# An antibody Fv against a DUF35 protein

The surface covered by our antibody Fv consisted mostly of loops, with a cluster of cysteines beside a run of charged and aromatic residues. It belonged to a DUF35 domain-containing protein from Verrucomicrobiota.

The target sequence: MSAPEEPTNNRLKQAEKITSHPEQYKVCEACGSIVVTRAVTCPSCHGYRFDASSFRVVSQAKDLAMRAAHSVLASDLM

The starting Fv: VH: QVQLVQSGAEVKKPGASVKVSCKASGYTFTSSYMHWVRQAPGQRLEWMGDIKASTGETGYNQKFKGRVTITRDTSASTAYMELSSLRSEDTAVYYCARLRFYYDGSWGQGTLVTVSS VL: DIVMTQSPLSLPVTPGEPASISCRSRQSLLSDNGNNVLAWYLQKPGQSPQLLIYKGSNRKSGVPDRFSGSGSGTDFTLKISRVEAEDVGVYYCFQMLGGISTFGGGTKLEIK

Predicted starting complex, target first:
Amino acid sequence: MSAPEEPTNNRLKQAEKITSHPEQYKVCEACGSIVVTRAVTCPSCHGYRFDASSFRVVSQAKDLAMRAAHSVLASDLM
Amino acid sequence: QVQLVQSGAEVKKPGASVKVSCKASGYTFTSSYMHWVRQAPGQRLEWMGDIKASTGETGYNQKFKGRVTITRDTSASTAYMELSSLRSEDTAVYYCARLRFYYDGSWGQGTLVTVSS
Amino acid sequence: DIVMTQSPLSLPVTPGEPASISCRSRQSLLSDNGNNVLAWYLQKPGQSPQLLIYKGSNRKSGVPDRFSGSGSGTDFTLKISRVEAEDVGVYYCFQMLGGISTFGGGTKLEIK
Repeated sequence: MSAPEEPTNNRLKQAEKITSHPEQYKVCEACGSIVVTRAVTCPSCHGYRFDASSFRVVSQAKDLAMRAAHSVLASDLM
Repeated sequence: QVQLVQSGAEVKKPGASVKVSCKASGYTFTSSYMHWVRQAPGQRLEWMGDIKASTGETGYNQKFKGRVTITRDTSASTAYMELSSLRSEDTAVYYCARLRFYYDGSWGQGTLVTVSS
Repeated sequence: DIVMTQSPLSLPVTPGEPASISCRSRQSLLSDNGNNVLAWYLQKPGQSPQLLIYKGSNRKSGVPDRFSGSGSGTDFTLKISRVEAEDVGVYYCFQMLGGISTFGGGTKLEIK
């Protein structure tokens, strides 16, 4: 009877960093990785299409923080 | 919430051009890409190209070889697709779409373009 | 272009029975982080396409859990555990990995 998708402390801190400054990030439209705005291609899937809206960045950061325990690549959060 | 509303059906003669509009609402238009997809009667979906709404940079399916031009007007939150040198095989429903692999993809209602003499 | 091949092209199904649709990519759709850049769409008769599955296996919010996606790299499968009348339409796989996005040829699901 647990909330099996609760984030770890590290994922919560990563999400807070992103949600506090969403203008510094964008979300890959192909795979959902969060990258810094200067990235030209997604390091996870090599796509080039991004959504830079603050709503999408905040929403995605929260979604990734709440996922079941599995690794989040450092490049997803660069 | 997100809505993509396209211009109405068009009937054209071979050799003419058509310009379809797609007005977006419910999201920040300049934050992402808009795509155009067509579907001839009884046929598969066919990706035509896209535009980065903020910059106007485009990508095109080579099949259309310079006959398609995708533009946008950021002040009107509207994307456009123009197809020139129309042929009868260009008769199709043309869609604008936000193609996203997570959370709400959105499609316009489609615009029937009929090319006949 | 990344060529996407679907099978079968037509899939008649008795209501309540399972259905399985295959999509094969000529190139791997697996990204370096282990995510597959592959989506499944359903186009019901007379409607615009709608997203069912993203990243190969993730259901979009609101999609019934009888739909599931599986596979990796070049071979992907969409399964419907128990087909209902509302599931009729054409199913497409779709990729955005390269600069040019492509759809599969479609699979028409029909009630027999």

All structures and binding effects here came from prediction, so they are presumably reasonable guesses, but none was measured. HC and LC mark the binder's heavy and light chains, each numbered sequentially, and residues without a prefix are the target's. Each trial was compared with the template, the best design up to that point.

## The heavy-chain loops and LC CDR3

The first trial combined HC Ser31 to Trp, HC Asp50 to Glu, LC Gly98 to Arg and LC Gly99 to Asp. For this variant, binding probably deteriorated. HC Ser31 had hydrogen-bonded to Asp51 and Ala52, HC Asp50 had formed a salt bridge with Arg49, and the glycines had lain beside Tyr48 and Arg49. The variant could not be placed reliably, and no single swap could be blamed.

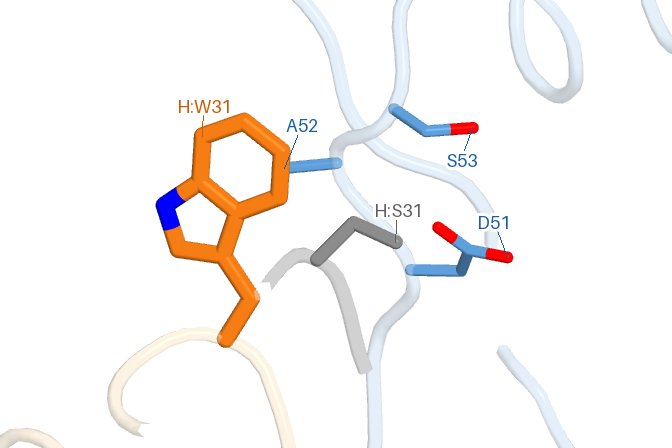
HC Ser31 to Trp near Asp51, Ala52 and Ser53, with the old side chain gray, the new one orange and target residues blue. In every panel, a dashed line is a polar contact in that particular model; the text goes by what most predictions agree on, which may be fewer bonds.

HC Ser32 to Arg was likely detrimental to binding. The serine had rested against Asp51, so a positive charge might seem suitable, but no dependable binding geometry emerged. Perhaps arginine was too large, or competed with HC Arg98 and HC Arg100, which already paired with that aspartate.

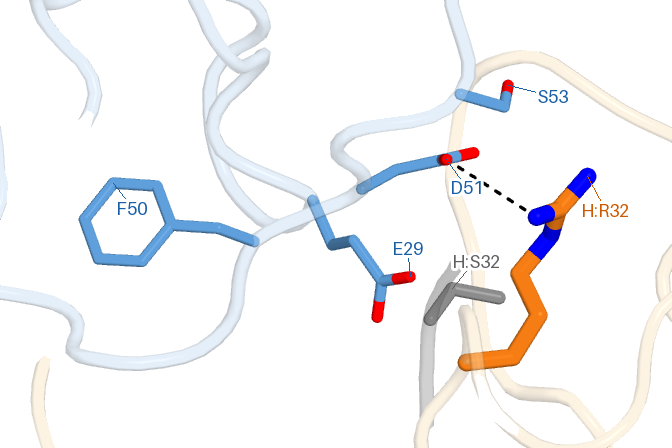
HC Ser32 to Arg, with Glu29, Phe50, Asp51 and Ser53.

Our calculations indicated that LC Leu97 to Gln was neutral toward complex formation. Both side chains lay against Cys45, suggesting that this contact did not require a hydrophobic residue. We kept the leucine.

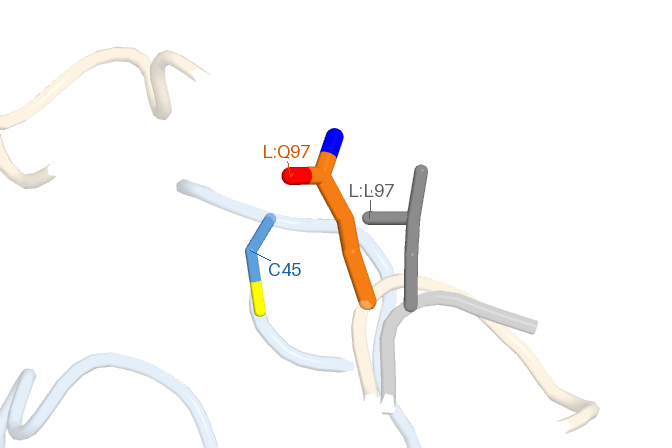
LC Leu97 to Gln beside Cys45.

Next came HC Leu99 to Asp, probably a looser binder than the template. The leucine had only grazed Glu29, and the variant's position was uncertain. A carboxylate near that glutamate may have been repelled, or the loop may have needed leucine for its shape.

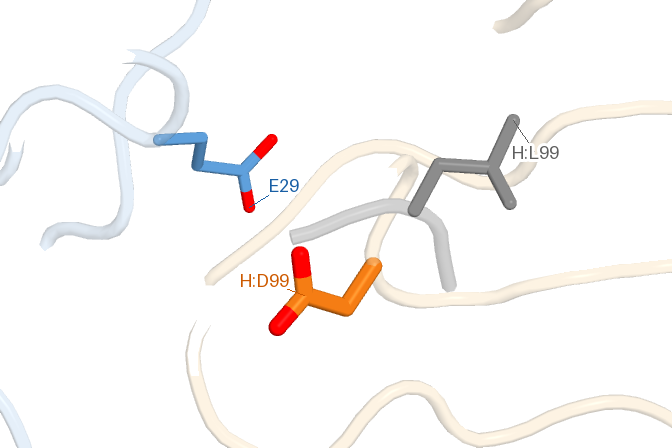
HC Leu99 to Asp near Glu29, with the variant laid onto the template's pose.

HC Phe101 to Leu with HC Tyr102 to Lys may have made the binder less potent. The phenylalanine had covered Ala30 and made a backbone hydrogen bond with Glu29, while the tyrosine had spread over Val27, Glu29 and Gly32. No trustworthy complex was predicted. Removing both rings plausibly cost packing surface.

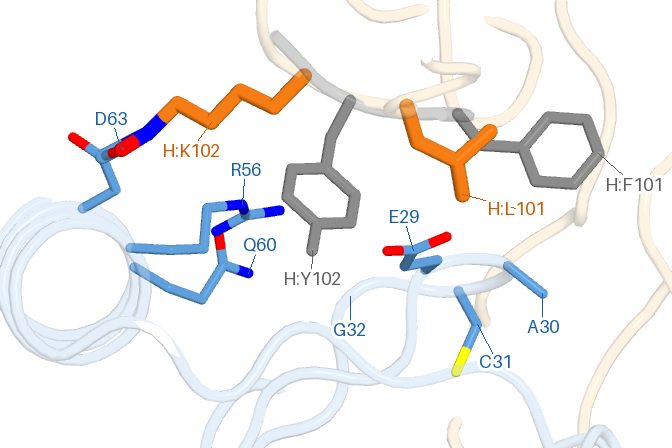
HC Phe101 to Leu and HC Tyr102 to Lys, with Glu29 through Gly32, Arg56, Gln60 and Asp63.

## Around Ala30 and Cys31

For the LC Lys55 to Trp variant, binding probably improved. Lysine had hardly reached Cys31, whereas tryptophan lay across Cys31 and Gly32 and hydrogen-bonded to the backbone of Ala30. A flat ring carrying a hydrogen-bond donor seemed well suited to these small residues and their accessible backbone. Although HC Ser31 and HC Arg98 lost their bonds to Asp51, this became the template.

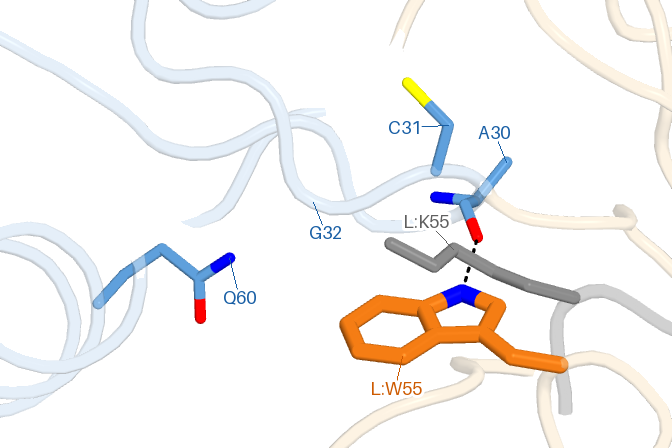
LC Lys55 to Trp, with Ala30, Cys31, Gly32 and Gln60.

Together, HC Asp50 to Glu, HC Phe101 to Leu, HC Tyr102 to Phe and LC Ser31 to Ala were likely beneficial for binding. The longer glutamate kept the Arg49 salt bridge and Tyr48 hydrogen bond while adding packing against Tyr48. Leucine preserved the contacts with Glu29 and Ala30. HC Phe102 reached Val27, Cys28 and Gly32 as well as Glu29 and Arg56, and LC Ala31 touched Cys31 and Ser44 as well as Cys45. The two lost bonds to Asp51 also returned.

All four swaps were carried forward and shared the credit. Since HC Leu101 was acceptable here, the lysine became the likelier problem in the earlier pair.

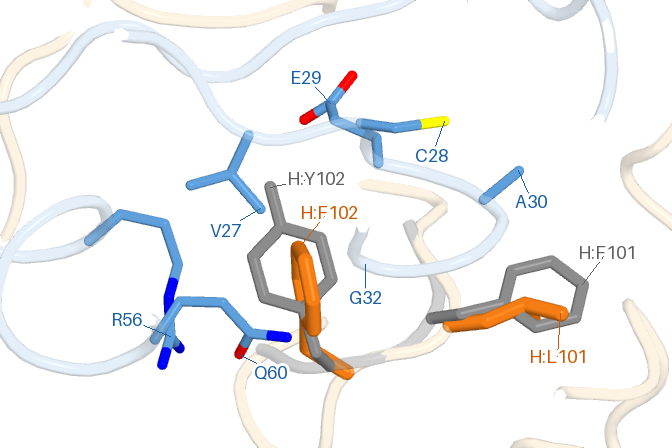
HC Tyr102 to Phe and HC Phe101 to Leu, with Val27 through Ala30, Gly32, Arg56 and Gln60.

## HC CDR3 and CDR1

Our calculations indicated that HC Gly105 to Asp strongly disfavored complex formation. Neither residue held a lasting contact with the target, although HC Phe102 came away from Cys28 and Gly32. The contacts hardly explained so large an effect; glycine may have allowed a backbone conformation that the loop needed.

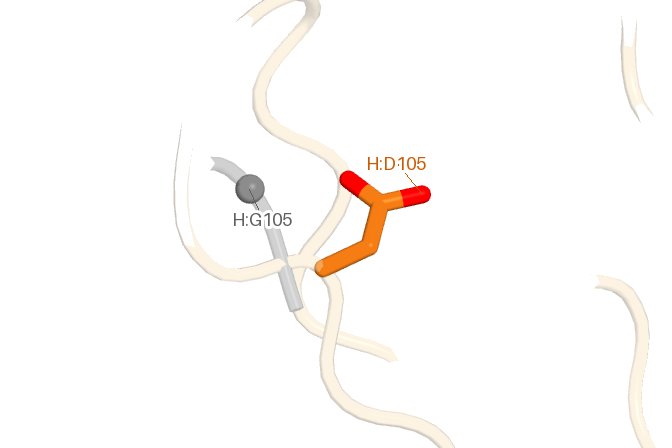
HC Gly105 to Asp, with no target residue close enough to draw.

Then came HC Ser31 to Asp, HC Ser32 to Arg, HC Asp104 to Ser and LC Asp32 to Gly, probably a looser combination than the template. HC Asp31 lost the serine's hydrogen bonds to Asp51 and Ala52, and HC Ser104 gave up a salt bridge with Arg56. HC Arg32 did pair with Asp51, but HC Arg98 stopped doing so, consistent with competition for one partner. LC Gly32 retained the backbone bond to Ser44 without the packing.

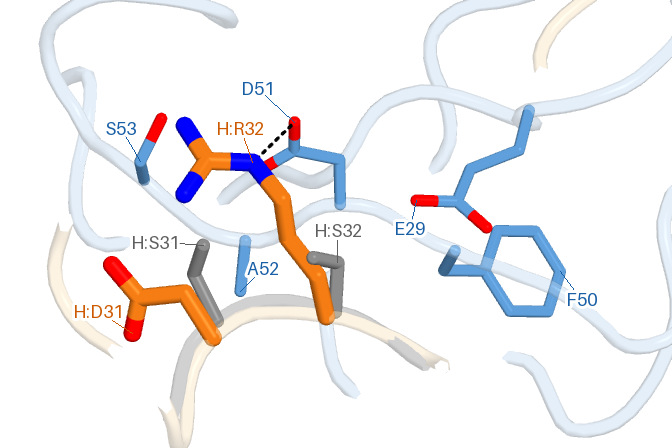
HC Ser31 to Asp and HC Ser32 to Arg, with Glu29 and Phe50 through Ser53.

HC Ser31 to Trp with LC Trp55 to Met may have left the binder far less potent. No reliable arrangement was found. One swap put a bulky ring where serine had bonded to Asp51, and the other removed the ring and hydrogen-bond donor facing Ala30 through Gly32. Either could have been responsible.

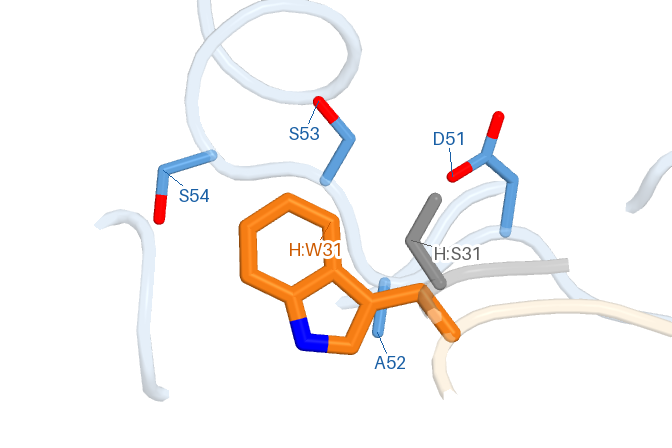
HC Ser31 to Trp beside Asp51 through Ser54.

## Around Arg49 and Ser44

With HC Tyr33 to Phe and LC Gly98 to Trp, binding probably persisted unchanged. Phenylalanine sat against Tyr48 and Arg49 as tyrosine had, suggesting that the hydroxyl was dispensable. LC Trp98 traded a backbone bond to Arg49 for contact with His46, while LC Leu97 picked up such a bond and left Cys45. Neither swap was kept.

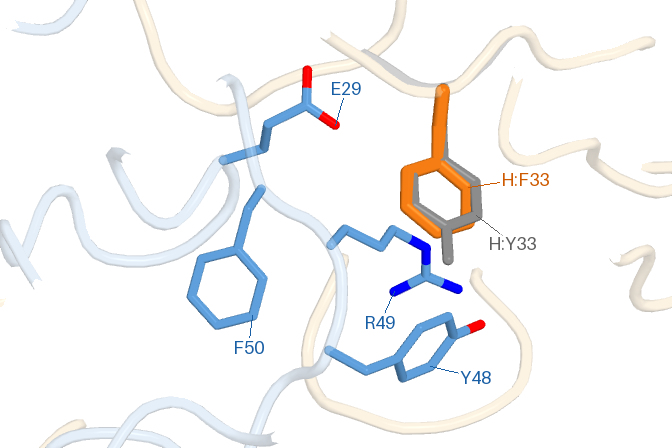
HC Tyr33 to Phe, with Glu29, Tyr48, Arg49 and Phe50.

LC Ile100 to Thr with LC Ser101 to Ile was likely beneficial for binding. LC position 100 stayed at the fringe of Arg49, but LC Ile101 pressed against that arginine, which serine had only brushed in the template. LC Gly98 also shifted its backbone bond from Arg49 to Cys45. Hydrophobic contact with arginine's long side chain offered a plausible explanation, though the swaps were not separated. Both entered the template.

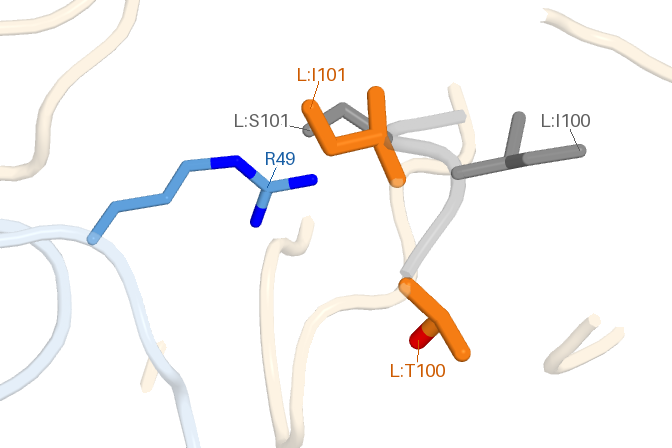
LC Ser101 to Ile and LC Ile100 to Thr near Arg49.

Our calculations indicated that LC Asp32 to Asn was neutral toward complex formation. The packing and backbone hydrogen bond with Ser44 both survived, so the negative charge appeared unnecessary. The template stayed as it was.

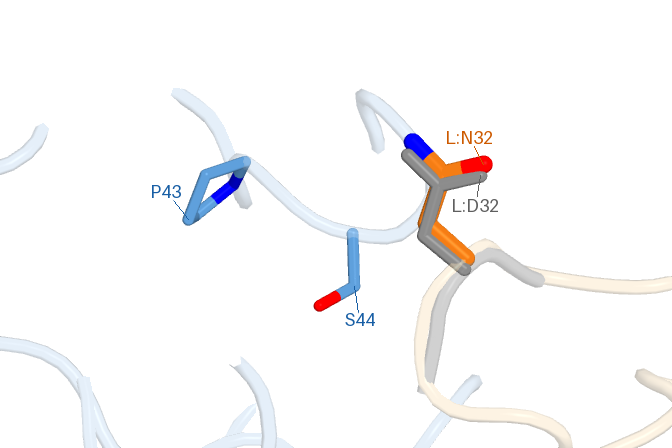
LC Asp32 to Asn beside Pro43 and Ser44.

Next we had HC Ser32 to Asp, HC Tyr33 to Arg, HC Tyr103 to Gly and LC Gly99 to Asp, probably looser than the template. HC Asp32 brought negative charge close to Glu29 and Asp51, and the bridge from HC Arg98 to Asp51 disappeared. HC Arg33 still touched Tyr48 and Arg49, but set one arginine against another. HC Gly103 lost the tyrosine's faint contacts around Arg56, while LC Asp99 kept its backbone bond to Arg49 and met Tyr48. Charge repulsion was a reasonable, unproven explanation.

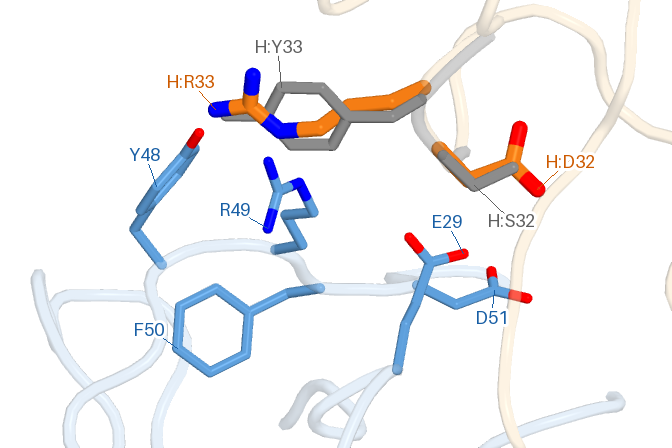
HC Tyr33 to Arg and HC Ser32 to Asp, with Glu29 and Tyr48 through Asp51.

LC Asp32 to Arg with LC Thr100 to Ala may have left the binder equally potent. Even with its charge reversed, LC position 32 held Ser44 as before, as one would expect of a backbone bond. Alanine, like threonine, scarcely met Arg49. Neither swap was adopted.

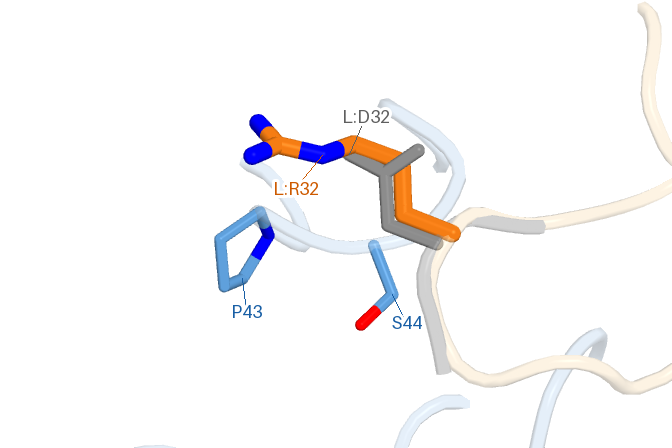
LC Asp32 to Arg beside Pro43 and Ser44.

## The whole interface

The best design carried HC Glu50, HC Leu101, HC Phe102, LC Ala31, LC Trp55, LC Thr100 and LC Ile101. It was predicted to bind far better than the starting Fv, with moderate confidence in the modelled interface.

Its sequence: VH: QVQLVQSGAEVKKPGASVKVSCKASGYTFTSSYMHWVRQAPGQRLEWMGEIKASTGETGYNQKFKGRVTITRDTSASTAYMELSSLRSEDTAVYYCARLRLFYDGSWGQGTLVTVSS VL: DIVMTQSPLSLPVTPGEPASISCRSRQSLLADNGNNVLAWYLQKPGQSPQLLIYWGSNRKSGVPDRFSGSGSGTDFTLKISRVEAEDVGVYYCFQMLGGTITFGGGTKLEIK

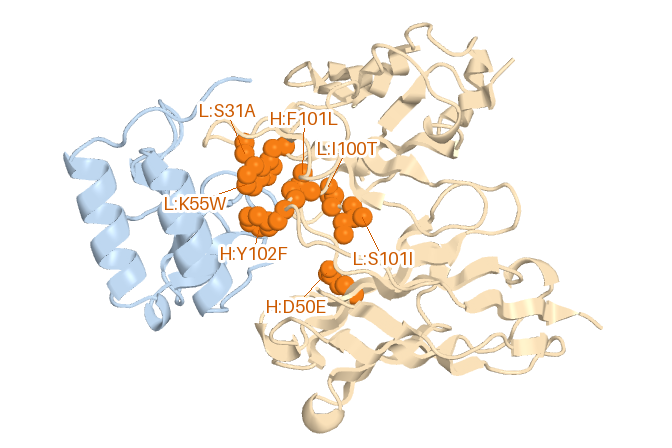
The final complex, with the target pale blue, the binder pale orange and side chains that differ from the start as orange spheres.

Across Val27 to Gly32, the predictions favored rings and nonpolar side chains: LC Trp55, the only gain traced to a single swap, together with HC Phe102 and HC Leu101. Around Tyr48 and Arg49, they favored an acid at HC 50, an aromatic at HC 33 and a hydrophobic residue at LC 101. Near Asp51, they favored small serines at HC 31 and 32, leaving the salt bridges to HC Arg98 and HC Arg100, while HC Asp104 paired with Arg56. LC positions 32, 97 and 100 appeared tolerant.

The predictions argued against bulk or charge at HC 31 and 32, lysine at HC 102, and aspartate in place of HC Leu99 or, especially, HC Gly105, which seemed to matter without any lasting contact with the target.